The target is the BRCT domain of DNA ligase from Leuconostoc citreum.

Target sequence: DETSFFYGKKIVLTGKLEKGSRTEATKWLQDHGAQVTGSVSAKTDLLIAGEDAGSKLDKANALGVTVWDEQAFIEAQAKEGTDK

Starting nanobody, numbered sequentially along the chain: QVQLVESGGGPVEAGGSLRLSCAASGRRVFFYSLAWFRQAPGKEREFLSVLGPGGRTTSIADSVKGRFTMSRDPAKITVYLQMNGLKPEDTAVYYCAATNSLSLRRLRIPSEYTDWGQGTQVTVSS

Predicted complex (target, then binder):
């Protein structure tokens, strides 16, 4: 769906998610047109960081990459469905 | 496209406080970053503060840190700028702006913002 906020975004998932699995989150993001990658770079649009996110969070902060926690991701998923 | 309406400006004495509001609306407005800028006469627009989508990511300019606070009404897409300890040099037109960019470095740059309000005048007398 090209109207999704996530379409065309380069996204890194890291850390432990409490409300779902990283595998499920990755599939959802890919289904919405995102590129889910394993490394944070200057081209990364968004890091979604669960608990114990480690060095990828440090790198995102150093590079100025936007960071969401798991709750922000869940809220954004809900908003994708309502278009409000 | 996002529509932005600022309010709350006006005259205020030095040392006083004002709270500016920006009501945002439009398709997918939740996913926009919303920022405050200001422009004093004869100067370029100055970044003040930004909230990313959902109010999770924030940045504030060093020049107003400790005096200005940006916040969001979780029930509506309305952002606020609480301005305390106002000084005559804070006199400016204050603008609300919106963008769907996620780059924190670029969110300080006025040209990254695709939608702007009409501005609200703040005048701080000595």
């Amino acid at each position: 769906d090209e109207t999704s906020f996530f379409y065309g975004k380069k996204i890194v998932l890291t850390g432990k998610l409490e409300k779902g699995s990283r595998t499920e989150a990755t599939k959802w993001l890919q289904d919405h047109g995102a590129q889910v990658t394993g490394s944070v770079s200057a081209k990364t649009d968004l890091l979604i960081a669960g608990e114990d996110a480690g060095s990828k969070l440090d790198k995102a902060n150093a590079l100025g990459v936007t960071v969401w926690d798991e709750q922000a991701f869940i809220e954004a998923q809900a908003k994708e469905g309502t278009d409000k | 496209q996002v529509q932005l309406v600022e309010s709350g400006g006006g005259p205020v004495e030095a040392g006083g406080s004002l709270r500016l509001s920006c009501a945002a609306s439009g398709r997918r407005v939740f996913f926009y970053s919303l920022a405050w800028f200001r422009q004093a006469p004869g100067k370029e627009r100055e970044f003040l503060s930004v909230l990313g989508p959902g109010g999770r990511t924030t940045s504030i300019a060093d020049s107003v840190k400790g005096r200005f606070t940006m916040s969001r009404d979780p029930a509506k897409i309305t952002v606020y700028l609480q301005m305390n300890g106002l000084k005559p040099e804070d006199t400016a037109v204050y603008y609300c702006a919106a963008t769907n960019s996620l780059s924190l470095r670029r969110l300080r740059i006025p040209s990254e913002y695709t939608d702007w309000g009409q501005g609200t005048q703040v005048t701080v007398s000595s």

All structures and binding outcomes here are computed predictions, not laboratory measurements.

The binder's Ser103, in CDR3, has no steady contact with the target. Is the Ser103Asn candidate predicted to bind more strongly? No, it appears comparable. Asn103 finds no steady partner either, which probably explains why exchanging these polar side chains matters little. The binder's Pro53 gains contact with target Trp68, but the starting design remains the parent, the design on which the next candidate is built.

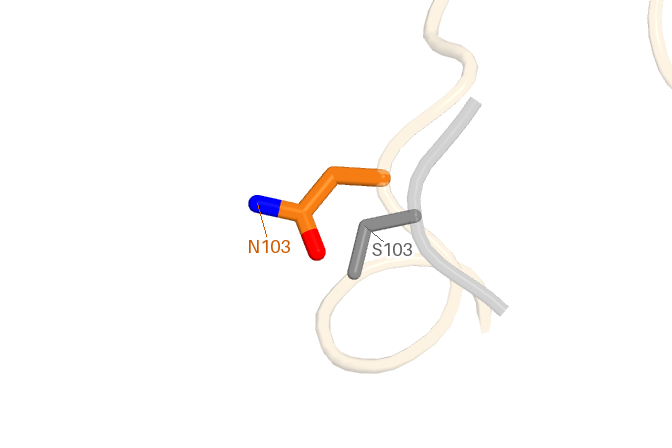
Ser103Asn, with the old side chain gray and the new one orange; target residues, blue in close-ups, are too distant to be drawn here. Only one of the repeated predictions is pictured each time, with dashes for its possible hydrogen bonds; the text follows the consensus of the predictions, so the two can differ.

The binder's Phe30 (CDR1) rests on target Lys79, while its Arg56 (CDR2) touches target Ala72 and forms a salt bridge with Glu75. Is Phe30Tyr + Arg56Leu predicted to be a better binder, a worse one, or equivalent? Equivalent, so the parent stays. Tyr30 keeps Lys79 and hydrogen-bonds to Glu75, and Leu56 lies against target Trp68, Asp69 and Ala72. These gains may offset the lost salt bridge.

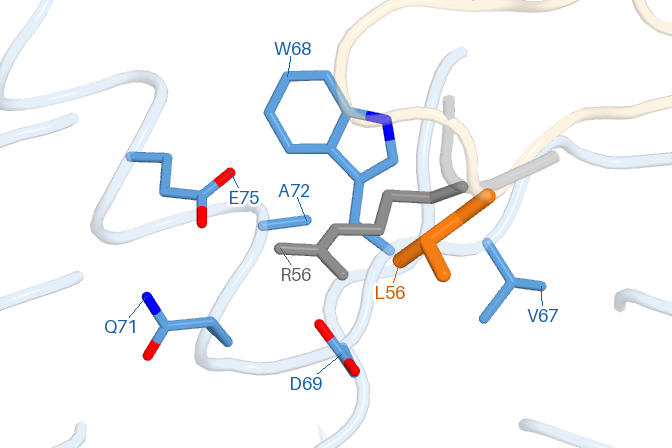
Arg56Leu beside target Trp68, Asp69, Ala72 and Glu75.

In CDR1, Phe31 nestles among target Phe5, Ala76, Lys79 and Glu80. Does Phe31Ile improve predicted binding? No, it makes binding worse. The candidate cannot be placed reliably on the target, so its contacts are unknown. Plausibly, a smaller, branched side chain cannot fill the space the flat ring covers.

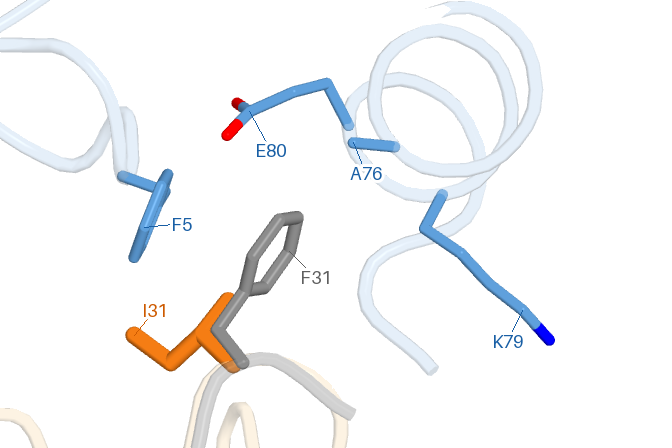
Phe31Ile laid onto the parent's pose, with target Phe5, Ala76, Lys79 and Glu80.

Neither Gly54 in CDR2 nor Ser103 in CDR3 steadily touches the target. In the model, does Gly54Ile + Ser103Asn tighten or loosen the complex? It tightens it, and this candidate becomes the parent. Ile54 covers target Trp68, Ala72, Glu75 and Ala76, Asn103 only grazes target Ala42, and the binder's Arg105 gains packing against target Leu63. Since Ser103Asn alone is neutral, the likely cause is isoleucine burying a largely nonpolar patch that glycine leaves open.

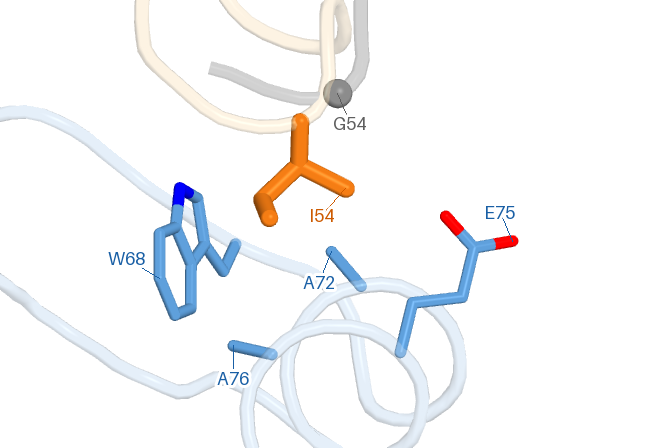
Gly54Ile with target Trp68, Ala72, Glu75 and Ala76.

The binder's Ile54 now spans that patch, from target Trp68 to the adjoining helix. Does Ile54Tyr reduce the predicted hold? Yes, the hold is reduced, and isoleucine stays. Tyr54 keeps target Trp68, Glu75 and Ala76 but loses Ala72. Elsewhere, binder Pro53 leaves target Phe5 and binder Leu102 reaches target Leu46. The long, flat ring seems to fit less closely than a compact aliphatic group.

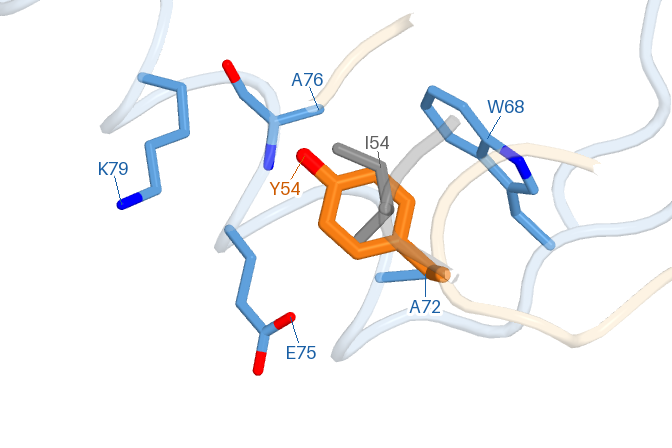
Ile54Tyr with target Trp68, Ala72, Glu75, Ala76 and Lys79.

In CDR3, Asn103 brushes target Ala42, while Arg105 leans on target Leu63 and hydrogen-bonds to the backbone of Ala62 and Leu63. Is Asn103Asp + Arg105Lys predicted to bind more strongly? No, it appears comparable, and the parent is kept. Asp103 has no steady partner and Lys105 hardly reaches Leu63. Binder Pro53 and Thr57 also lose their packing against target Phe5 and Thr66, respectively. The contacts do not explain why these losses cost so little.

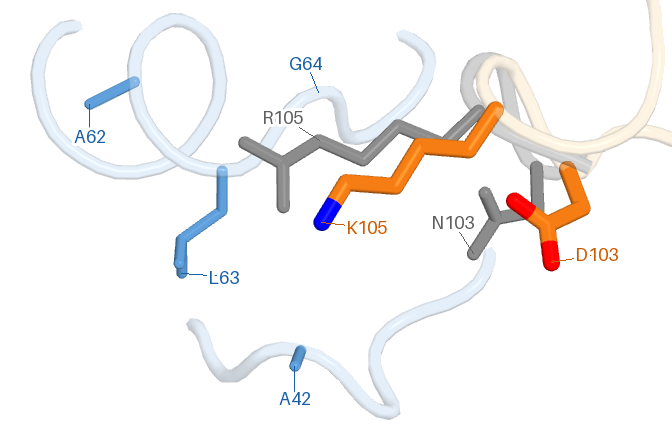
Asn103Asp + Arg105Lys near target Ala42, Ala62, Leu63 and Gly64.

Gly52 in CDR2 makes no lasting target contact. Is Gly52Ala expected to give a better, worse or equivalent binder? A far better one, which becomes the parent. The new methyl group meets target Thr66, and the backbone of binder Pro53 hydrogen-bonds to target Trp68. Alanine may fill a small gap and steady the loop. That apparently outweighs Pro53 leaving target Phe5, and binder Arg56 losing its contact with target Ala72 and a salt bridge to Asp69.

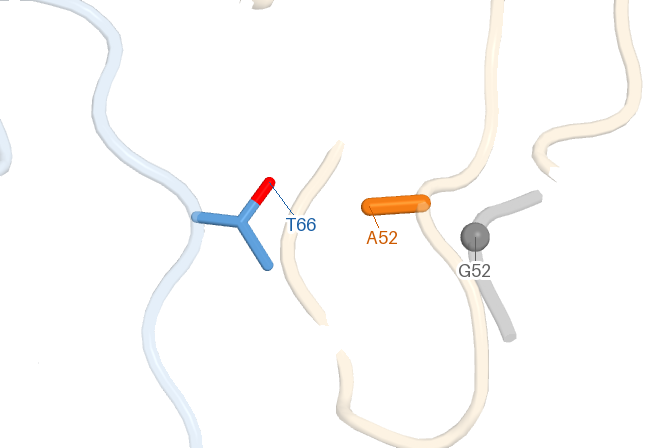
Gly52Ala beside target Thr66.

Arg28 in CDR1 hydrogen-bonds to the backbone of target Thr3 and forms a salt bridge with Glu80. Does Arg28Tyr improve modelled binding? No, it makes binding worse. Tyr28 rests against Thr3 but makes neither polar interaction, suggesting that this site favors a flexible, positively charged side chain.

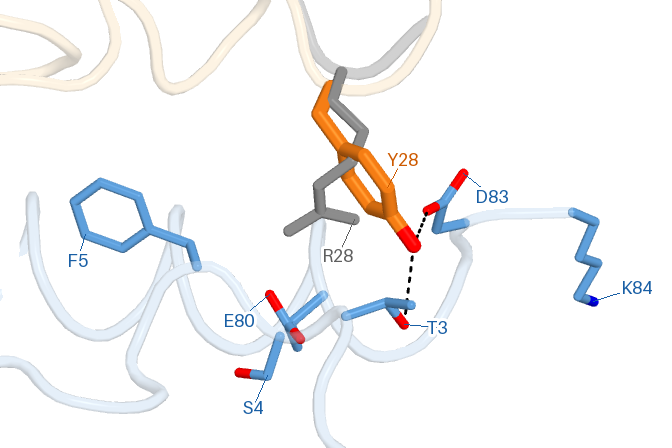
Arg28Tyr with target Thr3, Glu80, Asp83 and Lys84.

The binder's Phe30 lies on target Lys79, and its Asn103 skims target Ala42 and Gly64. Does Phe30Ser + Asn103His tighten or loosen the computed complex? It loosens it greatly. Ser30 hydrogen-bonds to target Asp83 and His103 to target Asp45. Other contacts appear too, but binder Ala52 and Thr57 lose their packing against target Thr66, and binder Pro53 loses its bond to target Trp68. The new polar contacts seem poor compensation for a disturbed CDR2, though neither replacement can be blamed alone.

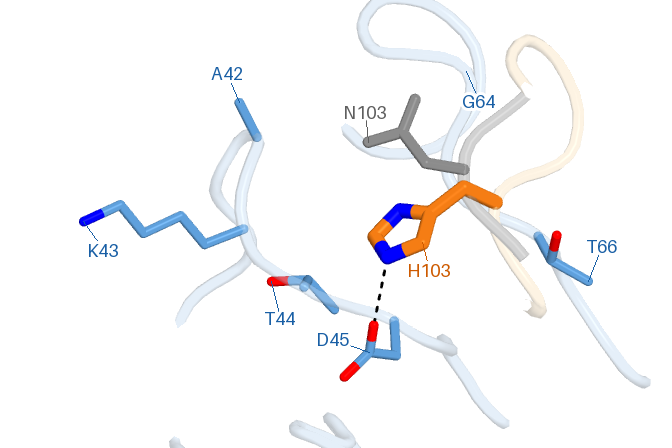
Asn103His with target Ala42, Asp45, Gly64 and Thr66.

Thr57 in CDR2 sits against target Thr66 and hydrogen-bonds to the backbone of Val67. Does Thr57Ser reduce the predicted hold? No, the hold becomes firmer, and this is the new parent. Ser57 preserves both interactions, while binder Asn103 gains hydrogen bonds to the backbone of target Leu63 and Gly64. Removing a methyl group may let the loops settle more favorably, although the local contacts show no clear cause.

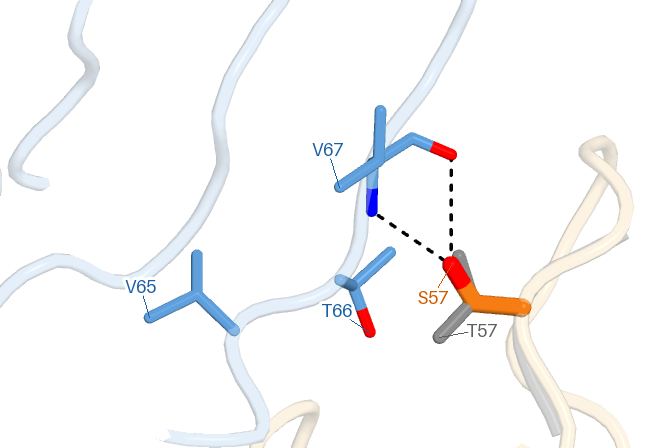
Thr57Ser beside target Val65, Thr66 and Val67.

The binder's Ser57 engages target Thr66 and Val67, and its Arg105 touches target Leu63 and bonds to the Ala62 backbone. Is Ser57Met + Arg105Ser predicted to bind more strongly? No, it appears to bind far more weakly. Met57 touches Thr66 and Val67 without the hydrogen bond, Ser105 only brushes target Leu63 and Gly64, and binder Asn103 loses its bonds to them. Lost hydrogen bonding to the target backbone is a likely cause, with each replacement's share unknown.

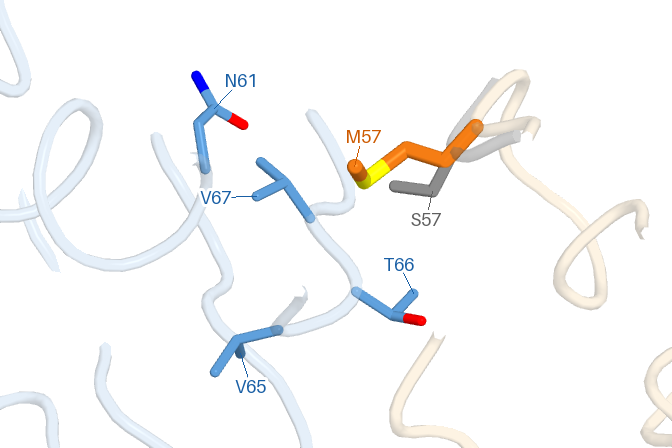
Ser57Met with target Asn61, Val65, Thr66 and Val67.

The binder's Phe31 contacts target Phe5, Ala76, Lys79 and Glu80, and its Ile54 covers target Trp68, Ala72 and Ala76. Is Phe31Gly + Ile54Trp a better, worse or equivalent binder in the model? A far worse one. Gly31 scarcely reaches Phe5, while Trp54 adds target Glu75 and Lys79 but loses Ala72, as tyrosine does. Both replacements may contribute, since losing the ring at 31 and adding one at 54 each hurt in earlier candidates.

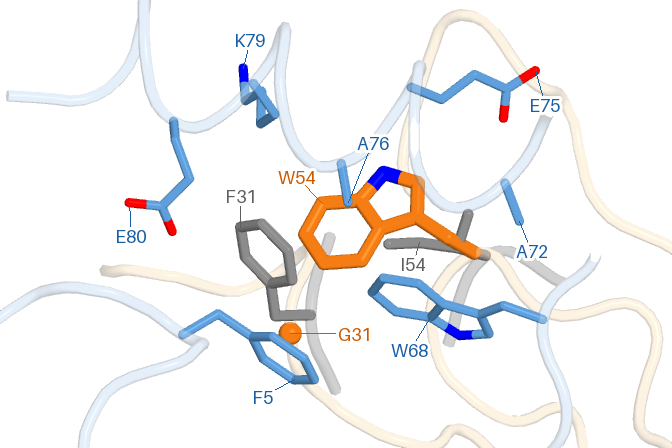
Phe31Gly + Ile54Trp with target Phe5, Trp68, Ala72, Ala76 and Lys79.

Leu104 in CDR3 lies against target Gly64, and their backbones share a hydrogen bond. Does Leu104Thr improve predicted binding? No, it makes binding much worse. Thr104 hydrogen-bonds to the Gly64 backbone but loses the packing. In CDR2, Ala52 and Ser57 come off target Thr66, and Pro53 loses its bond to target Trp68. Leucine's nonpolar bulk may help seat both loops.

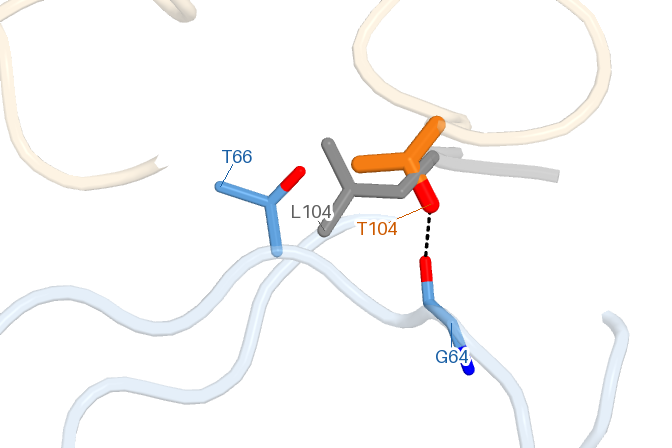
Leu104Thr beside target Gly64 and Thr66.

The parent still has Ile54 over target Trp68, Ala72 and Ala76. Does Ile54Pro tighten or loosen the modelled complex? It loosens it sharply. Pro54 keeps Trp68 and Ala72 but misses Ala76, and binder Asn103 trades its bonds to target Leu63 and Gly64 for the Ala42 backbone. Proline probably reaches too short a distance and may strain the loop.

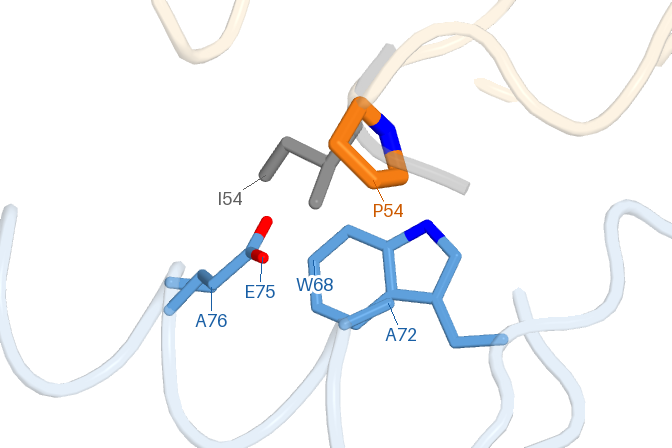
Ile54Pro with target Trp68, Ala72, Glu75 and Ala76.

Gly55 in CDR2 lightly touches target Val67, Trp68 and Ala72. Does Gly55Val reduce the expected hold? Yes, greatly. Val55 presses against Trp68, while binder Asn103 loses its bond to target Gly64. These changes hardly explain so large a drop; the loop may need backbone angles that suit glycine but not valine.

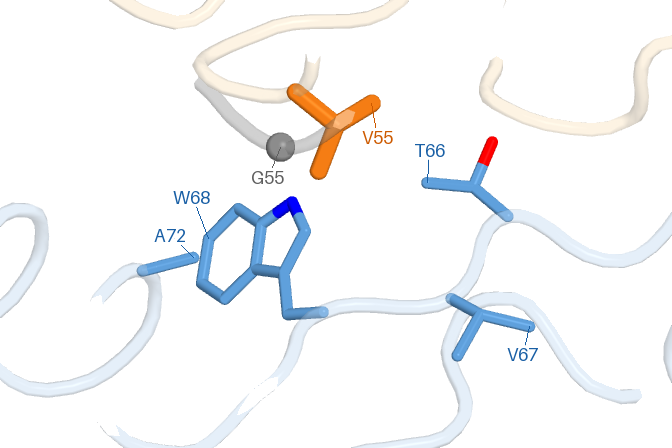
Gly55Val with target Thr66, Val67, Trp68 and Ala72.

The binder's Arg28 bonds to the target's Thr3 backbone, pairs with Glu80, and meets Lys84 through packing and a backbone hydrogen bond. Is Arg28Lys predicted to bind more strongly? No, it appears comparable, so arginine stays. Lys28 retains the Thr3 bond and the Glu80 salt bridge, and its backbone bonds to target Asp83 instead of Lys84. Together with the tyrosine result, this suggests that positive charge and reach matter most here.

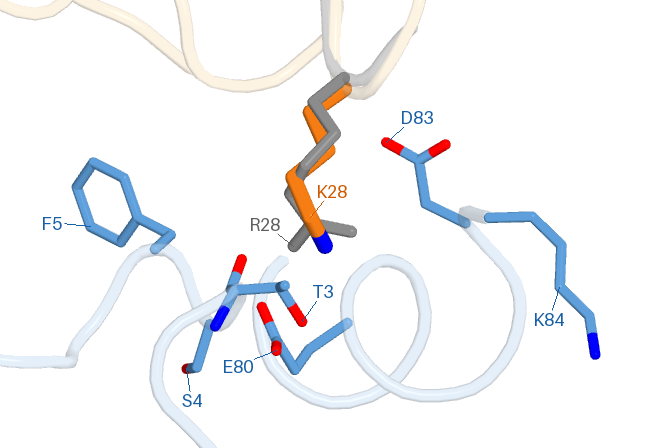
Arg28Lys with target Thr3, Glu80, Asp83 and Lys84.

The best design overall carries Gly52Ala + Gly54Ile + Thr57Ser + Ser103Asn. It is predicted to bind far better than the starting nanobody, with a confidently modelled interface.

Final sequence: QVQLVESGGGPVEAGGSLRLSCAASGRRVFFYSLAWFRQAPGKEREFLSVLAPIGRSTSIADSVKGRFTMSRDPAKITVYLQMNGLKPEDTAVYYCAATNSLNLRRLRIPSEYTDWGQGTQVTVSS

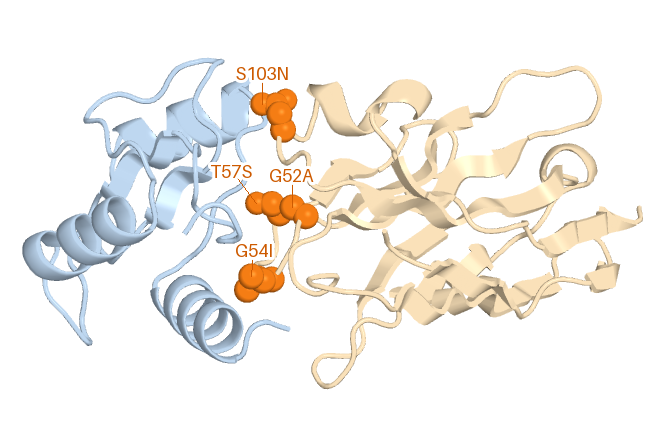
The final complex, with the target pale blue, the binder pale orange and the side chains that differ from the start as orange spheres.

The predictions favor a binder that covers the target's helix from Ala72 to Glu80, and nearby Phe5 and Trp68, with well-fitted nonpolar groups: phenylalanine at binder position 31 and isoleucine at 54. The binder's Phe30 adds contact with target Lys79, and either arginine or lysine at 28 can pair with target Glu80.

Along the target stretch from Ala62 to Trp68, they favor close packing and hydrogen bonds involving the backbone. CDR2 does best with small residues around Pro53 and Ile54: alanine at 52, glycine at 55 and serine at 57. In CDR3, leucine is preferred at 104, and the unvaried Leu102 contacts target Phe5, Lys9, Asp45 and Thr66. Binder Asn103 and Arg105 bond to the target backbone, though neither is shown to be essential.

The predictions argue against removing the ring at binder position 31 or the charge at 28, and against an aromatic ring or proline at 54, valine at 55 or threonine at 104. A new contact is no assurance of a gain, especially when existing ones are lost elsewhere.